Designing a minibinder against a response regulator receiver protein

The target is a response regulator receiver protein from Verrucomicrobiota, possibly one domain of a longer chain. Its binding site is a short strand with the helices and loops on either side.

Target sequence: MSAVLAQIYIIDDEASVCTAYARLIRSAKMHPQMFASVEDFLRSEFTDENACVISDIQMPGISGIELPALLLKAGHKLPVIFVTAHDTPEARELAQTAGGAAYFRKPVDSQALLDAIEWSLRGQRHS

Starting binder, 87 residues: GPSGRPYTLPLYNPRTGAYLFDGVRDNPESYAELIEAVAEDEDMILDPALIDPEQARLLRRLLRRVPDTPASRRLREVVRRALRALQ

This is the structural model for those sequences.
Amino acid sequence: MSAVLAQIYIIDDEASVCTAYARLIRSAKMHPQMFASVEDFLRSEFTDENACVISDIQMPGISGIELPALLLKAGHKLPVIFVTAHDTPEARELAQTAGGAAYFRKPVDSQALLDAIEWSLRGQRHS
Amino acid sequence: GPSGRPYTLPLYNPRTGAYLFDGVRDNPESYAELIEAVAEDEDMILDPALIDPEQARLLRRLLRRVPDTPASRRLREVVRRALRALQ
Repeated sequence: MSAVLAQIYIIDDEASVCTAYARLIRSAKMHPQMFASVEDFLRSEFTDENACVISDIQMPGISGIELPALLLKAGHKLPVIFVTAHDTPEARELAQTAGGAAYFRKPVDSQALLDAIEWSLRGQRHS
Repeated sequence: GPSGRPYTLPLYNPRTGAYLFDGVRDNPESYAELIEAVAEDEDMILDPALIDPEQARLLRRLLRRVPDTPASRRLREVVRRALRALQ
């Protein structure tokens, strides 16, 4: 019987955004971990079991949009939820073709984010 | 798709602005998952701006292969609306 909480990795260079998502995720009885960059996340020890990533698209260094391909190349099946302050038709298409599980423009509706997390975790269990 | 890769369908909730990208294959299991996804959110639509010709062909096959039942009715309407928007 597993007692491990779902692991939710938050990647955003705005600390206040990470803190807000972390509070929401904890309130839903999941375990958040926060990273200021894609690079910091990739250097960490993360799991792809019962886990997903919430990543801002535009950040210094590696863009969040590259994350699904980088994870797949490394042999991970870790769903990525994109968030962005710069919502455009091009960004939506990029998120779709990059293999994101979901896409939000900021500000993000709290319940919709929780629903997308559950959607992503459910899809992971079916793969 | 023709390569055997799933079609990534752009499920969209216009009230929240959220996209859920659903990987769909042309088979009954995948259609059942899509039925479930659409049933969980009554505002869910398919965004026609992100539907390419291969996805449109899949959606037309879906309408032929998925019978009209109470369980499938919502998905079938969402698909019909998206296909009409593409014409």

At the start, binder Tyr19 and Phe21, in the second strand, form backbone hydrogen bonds with target Tyr103 and Ala101. Each trial alters the best design so far, called the parent sequence. All structures and outcomes here are computed rather than measured, so every effect on binding is a prediction.

Would the F21S variant be preferred over the parent sequence for engaging the target? No, the parent is predicted to bind far better. Binder Phe21 rests against target Ala95, Gln96, Ala101, Ala102 and Tyr103, while the serine variant cannot be placed reliably. A small polar side chain probably leaves too much of this patch uncovered.

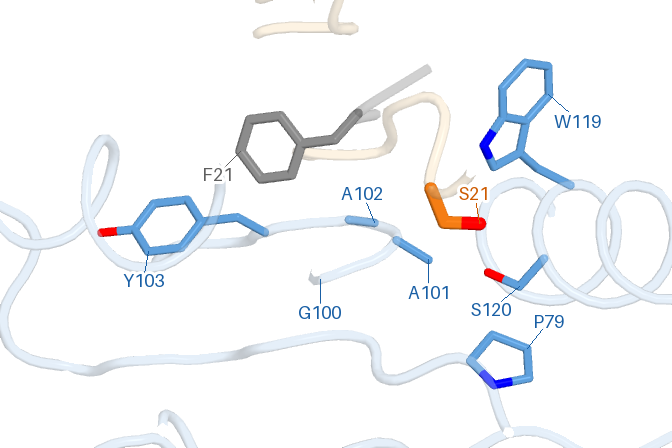
F21S laid onto the parent's pose near target Ala101, Ala102 and Tyr103, with the old side chain gray, the new one orange and target residues blue. Each close-up shows one of several predicted models, with close polar atoms joined by dashes; the discussion ignores those that don't recur across predictions.

Would A37F outcompete the parent sequence for the target? Yes, it is predicted to, and the change is kept. Position 37, in the binder's first helix, meets target Trp119 before and after. The phenyl ring plausibly covers more of the broad indole than a methyl group can, outweighing the loss of binder Leu20's contact with that tryptophan.

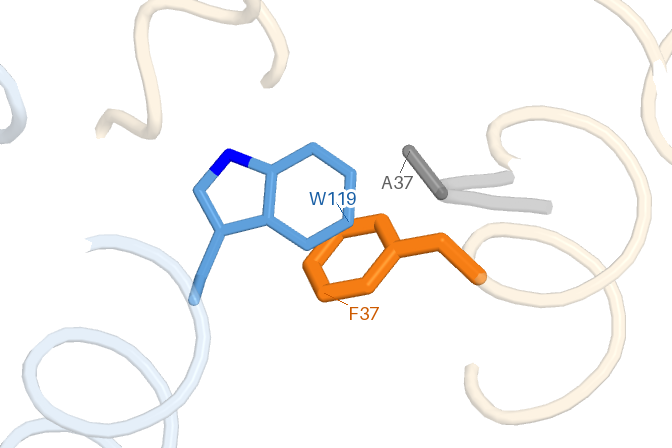
A37F beside target Trp119.

Would you expect G17Y+A18I to destabilise the complex? Yes, the predicted loss is large. In the binder's second strand, Gly17 grazes target Tyr103 and Arg105, and Ala18 lies against target Phe104. The variant has no dependable modelled placement. Larger side chains may crowd the paired strands, though neither change can be blamed alone.

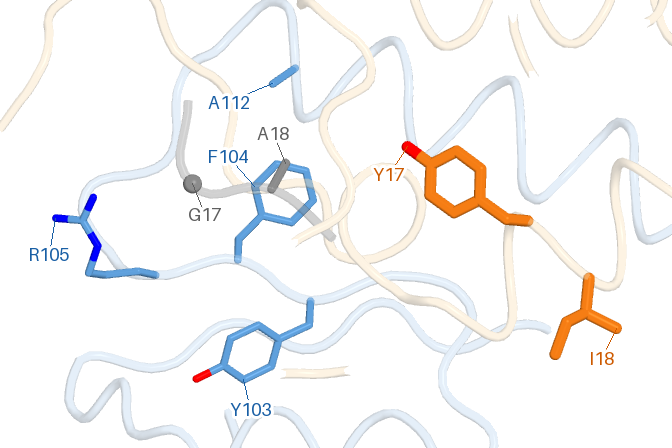
G17Y+A18I laid onto the parent's pose near target Tyr103, Phe104, Arg105 and Ala112.

Is D22M harmful or helpful to the complex? Helpful, by prediction, so it joins the parent sequence. Both side chains reach target Trp119 from the binder's second strand. Flexible, nonpolar methionine probably suits that aromatic surface better than aspartate, whose charge prefers water.

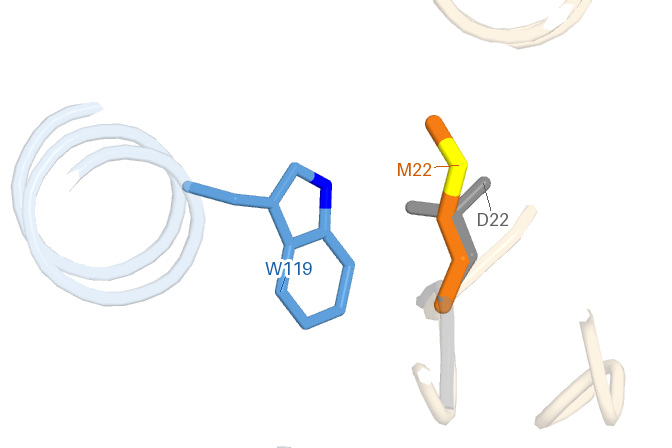
D22M beside target Trp119.

Can you tell me whether I45V tends to improve or spoil binding? It is predicted to do neither, and the parent stays. Neither isoleucine nor valine makes lasting contact with the target from this binder loop.

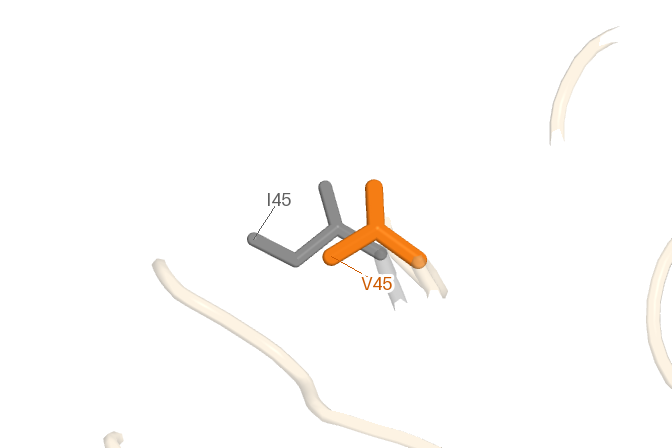
I45V, with no target residue close enough to draw.

Would F21L+F37L be preferred over the parent sequence? No, its predicted binding is far worse. Binder Leu21 keeps the backbone bond to target Ala101 and adds contact with Gly100, but loses Tyr103. Binder Leu37 still meets target Trp119. Elsewhere, binder Thr8 settles against target Gln96, while binder Leu50 loses contact with target Arg92. Leucine may be a poor substitute for a flat ring at either position, but this trial cannot apportion the loss.

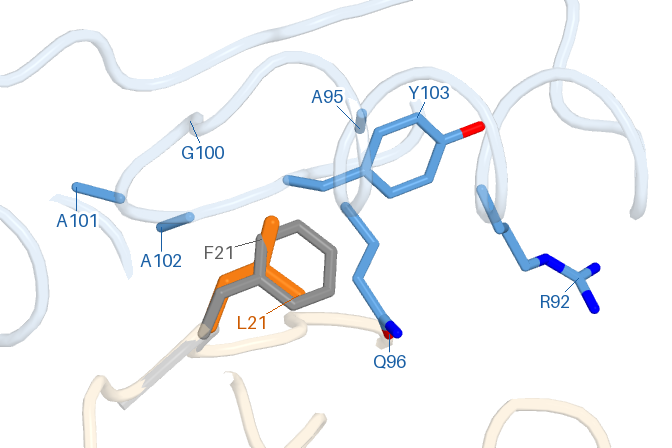
F21L among target Ala95, Gln96, Gly100, Ala101 and Tyr103.

Would F21Y outcompete the parent sequence? No, it is expected to lose. Tyrosine retains the contacts of binder Phe21, reaches target Gly100 and forms a hydrogen bond to the backbone of target Arg92. These contacts do not explain the decline. Perhaps burying the hydroxyl costs more than its new bond repays.

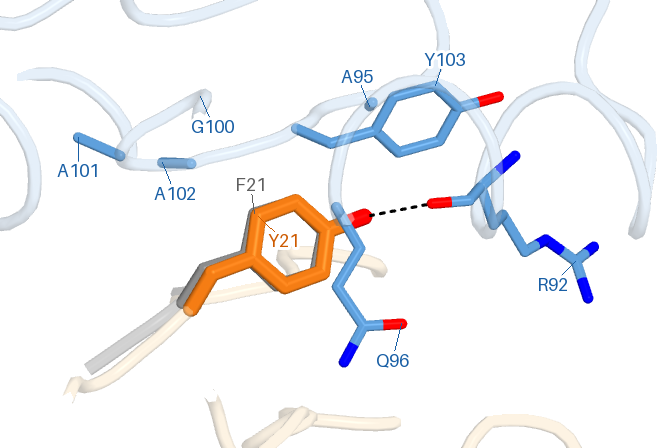
F21Y among target Arg92, Ala95, Gln96, Gly100 and Tyr103.

Would you expect P10N to destabilise the complex? Yes, and by a wide computed margin. Pro10, in the binder's first strand, only brushes target Gln96, whereas asparagine forms a hydrogen bond with it. That gain cannot account for the result. Proline restricts the backbone, so its value may lie in holding the binder's shape.

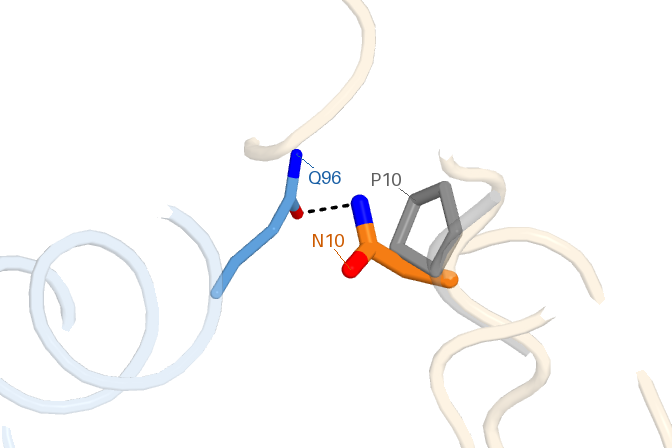
P10N beside target Gln96.

Is L50Y harmful or helpful? It is predicted to be very harmful. From a binder loop, Leu50 leans on target Arg92 and Glu93 and makes a backbone hydrogen bond to Gln96. Tyrosine keeps both neighbours but loses the bond, suggesting that its bulk shifts the loop.

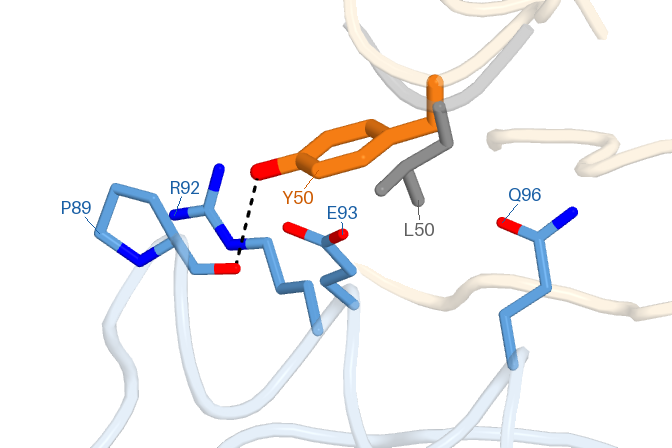
L50Y near target Pro89, Arg92, Glu93 and Gln96.

Does G23P+Q55T tend to improve or spoil binding? It improves predicted binding, and both changes are carried forward. In the binder's second strand, Gly23 has no consistent target contact, but Pro23 lies against target Trp119. In its second helix, Gln55 skims target Gln96, and Thr55 gives up that touch. Proline's ring against the indole is an appealing explanation, although neither change is tested alone.

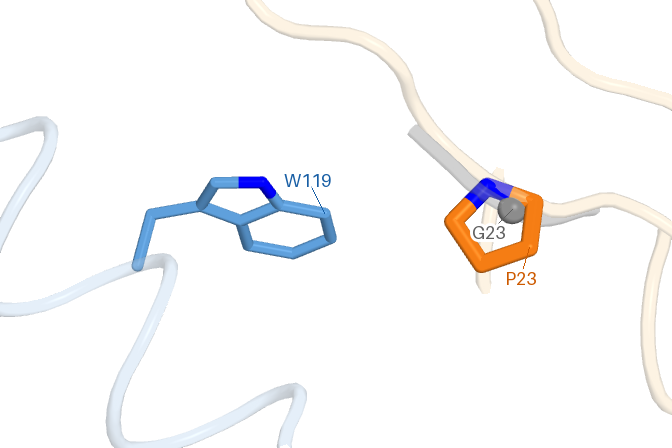
G23P beside target Trp119.

Would L50I be preferred over the parent sequence? No, the parent is expected to bind better. Binder Ile50 still touches target Glu93, but loses Arg92 and the backbone bond to Gln96. Isoleucine matches leucine in size and branches closer to the backbone, so shape seems to matter here too.

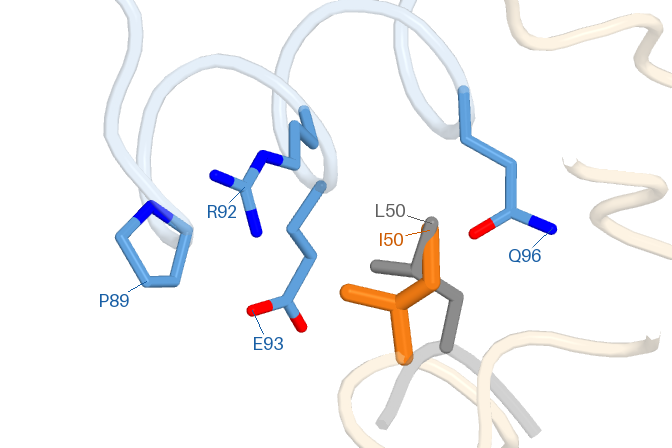
L50I near target Pro89, Arg92, Glu93 and Gln96.

Would R57A outcompete the parent sequence? Plausibly not; they are predicted to be evenly matched, and Arg57 stays. This position in the binder's second helix has no regular partner on the target with either side chain.

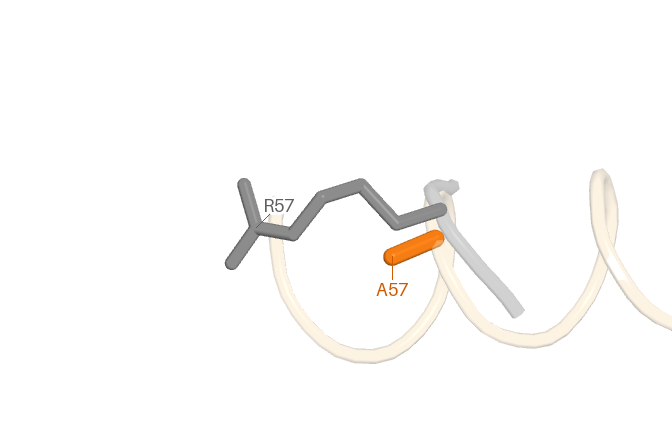
R57A, with no target residue near enough to show.

Would you expect P10K+L50F to destabilise the complex? Yes, severely, according to the prediction. In the parent, Pro10 lightly touches target Gln96, and Leu50 engages target Arg92, Glu93 and Gln96. The variant's position on the target is too uncertain to read new contacts from it. Losing proline's rigidity, enlarging the loop residue, or both could be responsible.

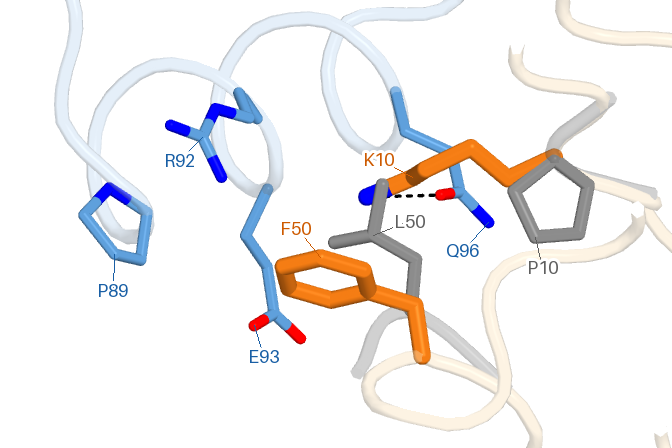
P10K+L50F near target Pro89, Arg92, Glu93 and Gln96.

Is E40A+M44L harmful or helpful? Neither; it is computed to be roughly neutral and is not kept. Binder positions 40, in the first helix, and 44, in a loop, lack persistent target contacts before and after. Glu40 forms a salt bridge with target Arg122 in the starting design, but that pairing no longer holds in this parent.

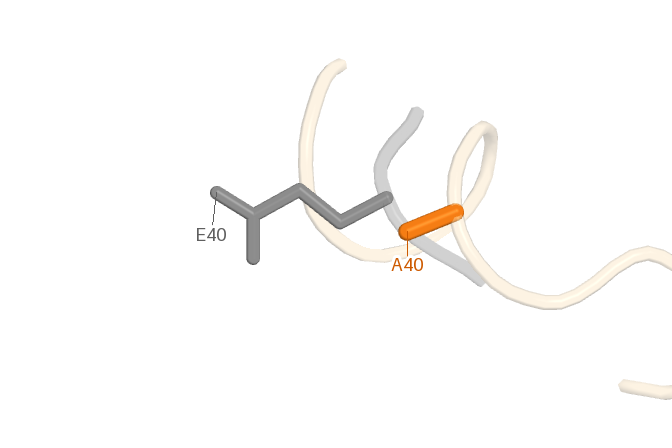
E40A, with no target residue within drawing range.

Would you say A39R improves or spoils binding? It seems to do neither in the prediction, so the parent stands. Even long, charged arginine finds no stable target contact from this spot on the binder's first helix, just as alanine finds none.

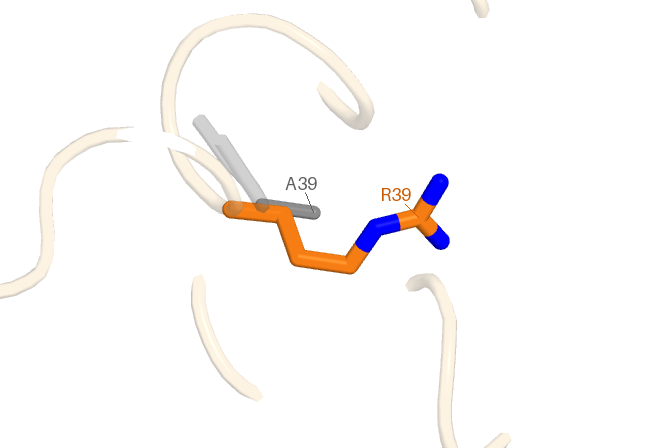
A39R, with no target residue close enough to appear.

Would S3E be preferred over the parent sequence? No, neither is predicted to bind better, and serine remains. This loop position near the binder's amino terminus holds no contact with the target either way, so the added charge probably has little to act on.

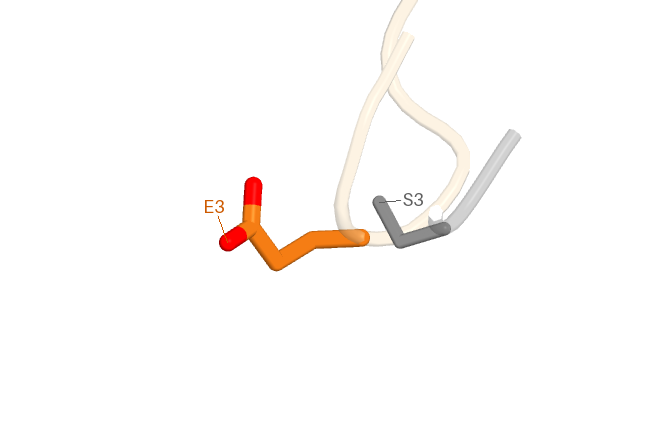
S3E, with no target residue near enough to draw.

Would L50F alone outcompete the parent sequence? No, it is predicted to lose heavily. Binder Phe50 keeps contact with target Arg92, but gives up Glu93 and the backbone bond to Gln96. Tyrosine and isoleucine lose that same bond, which suggests that leucine's shape lets the loop sit where it can form. L50F thus needs no help from P10K to do harm, and the effect of P10K alone remains unknown.

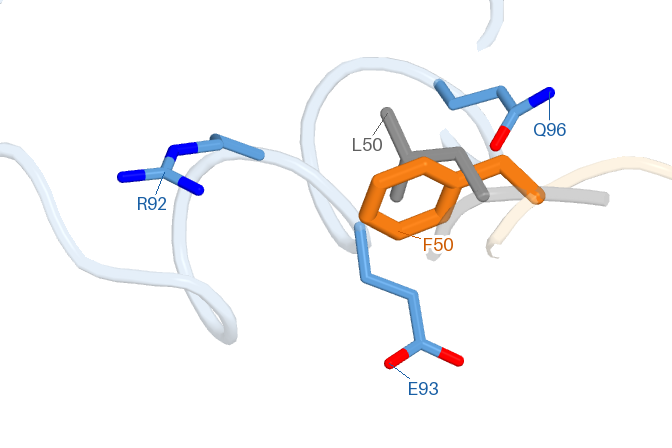
L50F near target Arg92, Glu93 and Gln96.

Would you expect L20M to destabilise the complex? No, modelled stability stays about the same, and leucine is retained. In the binder's second strand, Leu20 touches target Ala116 and, in this parent, Trp119 again. Methionine keeps both and reaches target Ala102, while binder Thr8 gains a hydrogen bond to target Gln96. Either nonpolar side chain appears adequate, with no clear reward for the extra contacts.

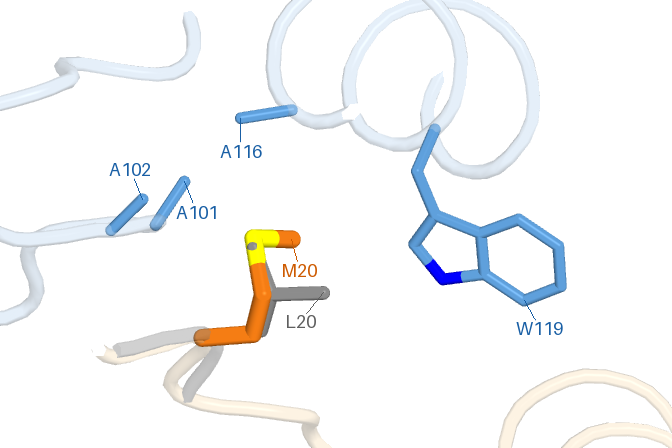
L20M among target Ala101, Ala102, Ala116 and Trp119.

The best design overall carries D22M+G23P+A37F+Q55T. It is predicted to bind far better than the starting design, and its interface is modelled with confidence.

Final sequence: GPSGRPYTLPLYNPRTGAYLFMPVRDNPESYAELIEFVAEDEDMILDPALIDPETARLLRRLLRRVPDTPASRRLREVVRRALRALQ

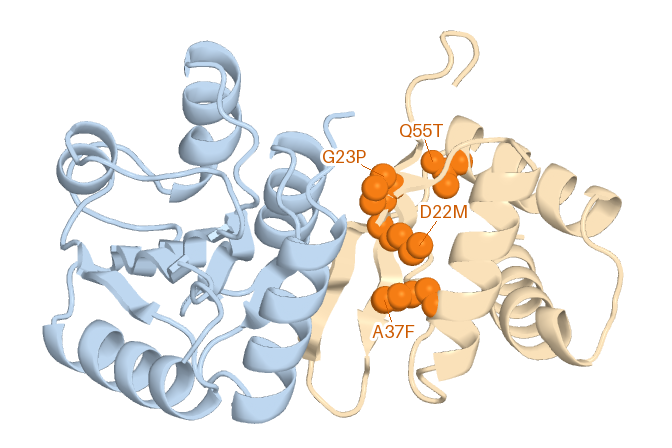
The whole final complex, with the target pale blue, the binder pale orange and side chains that differ from the start as orange spheres.

What, then, does this target want from a binder? The predictions favor a strand that pairs with target Ala101 and Tyr103, with phenylalanine at binder position 21 covering the adjacent patch. Around target Trp119 they favor nonpolar surface: binder Phe37, Met22, and leucine or methionine at 20. Binder Pro23 joins that cluster, though its benefit is seen only together with Thr55. Near target Gln96 they favor proline at binder position 10 and leucine at 50, with the loop's backbone bond intact.

The predictions argue against serine, leucine or tyrosine at binder position 21, aromatic rings or isoleucine at 50, and enlarging 17 and 18 together. Changes confined to positions without target contacts make little predicted difference here, and an added hydrogen bond is not enough reason to give up a side chain that already fits.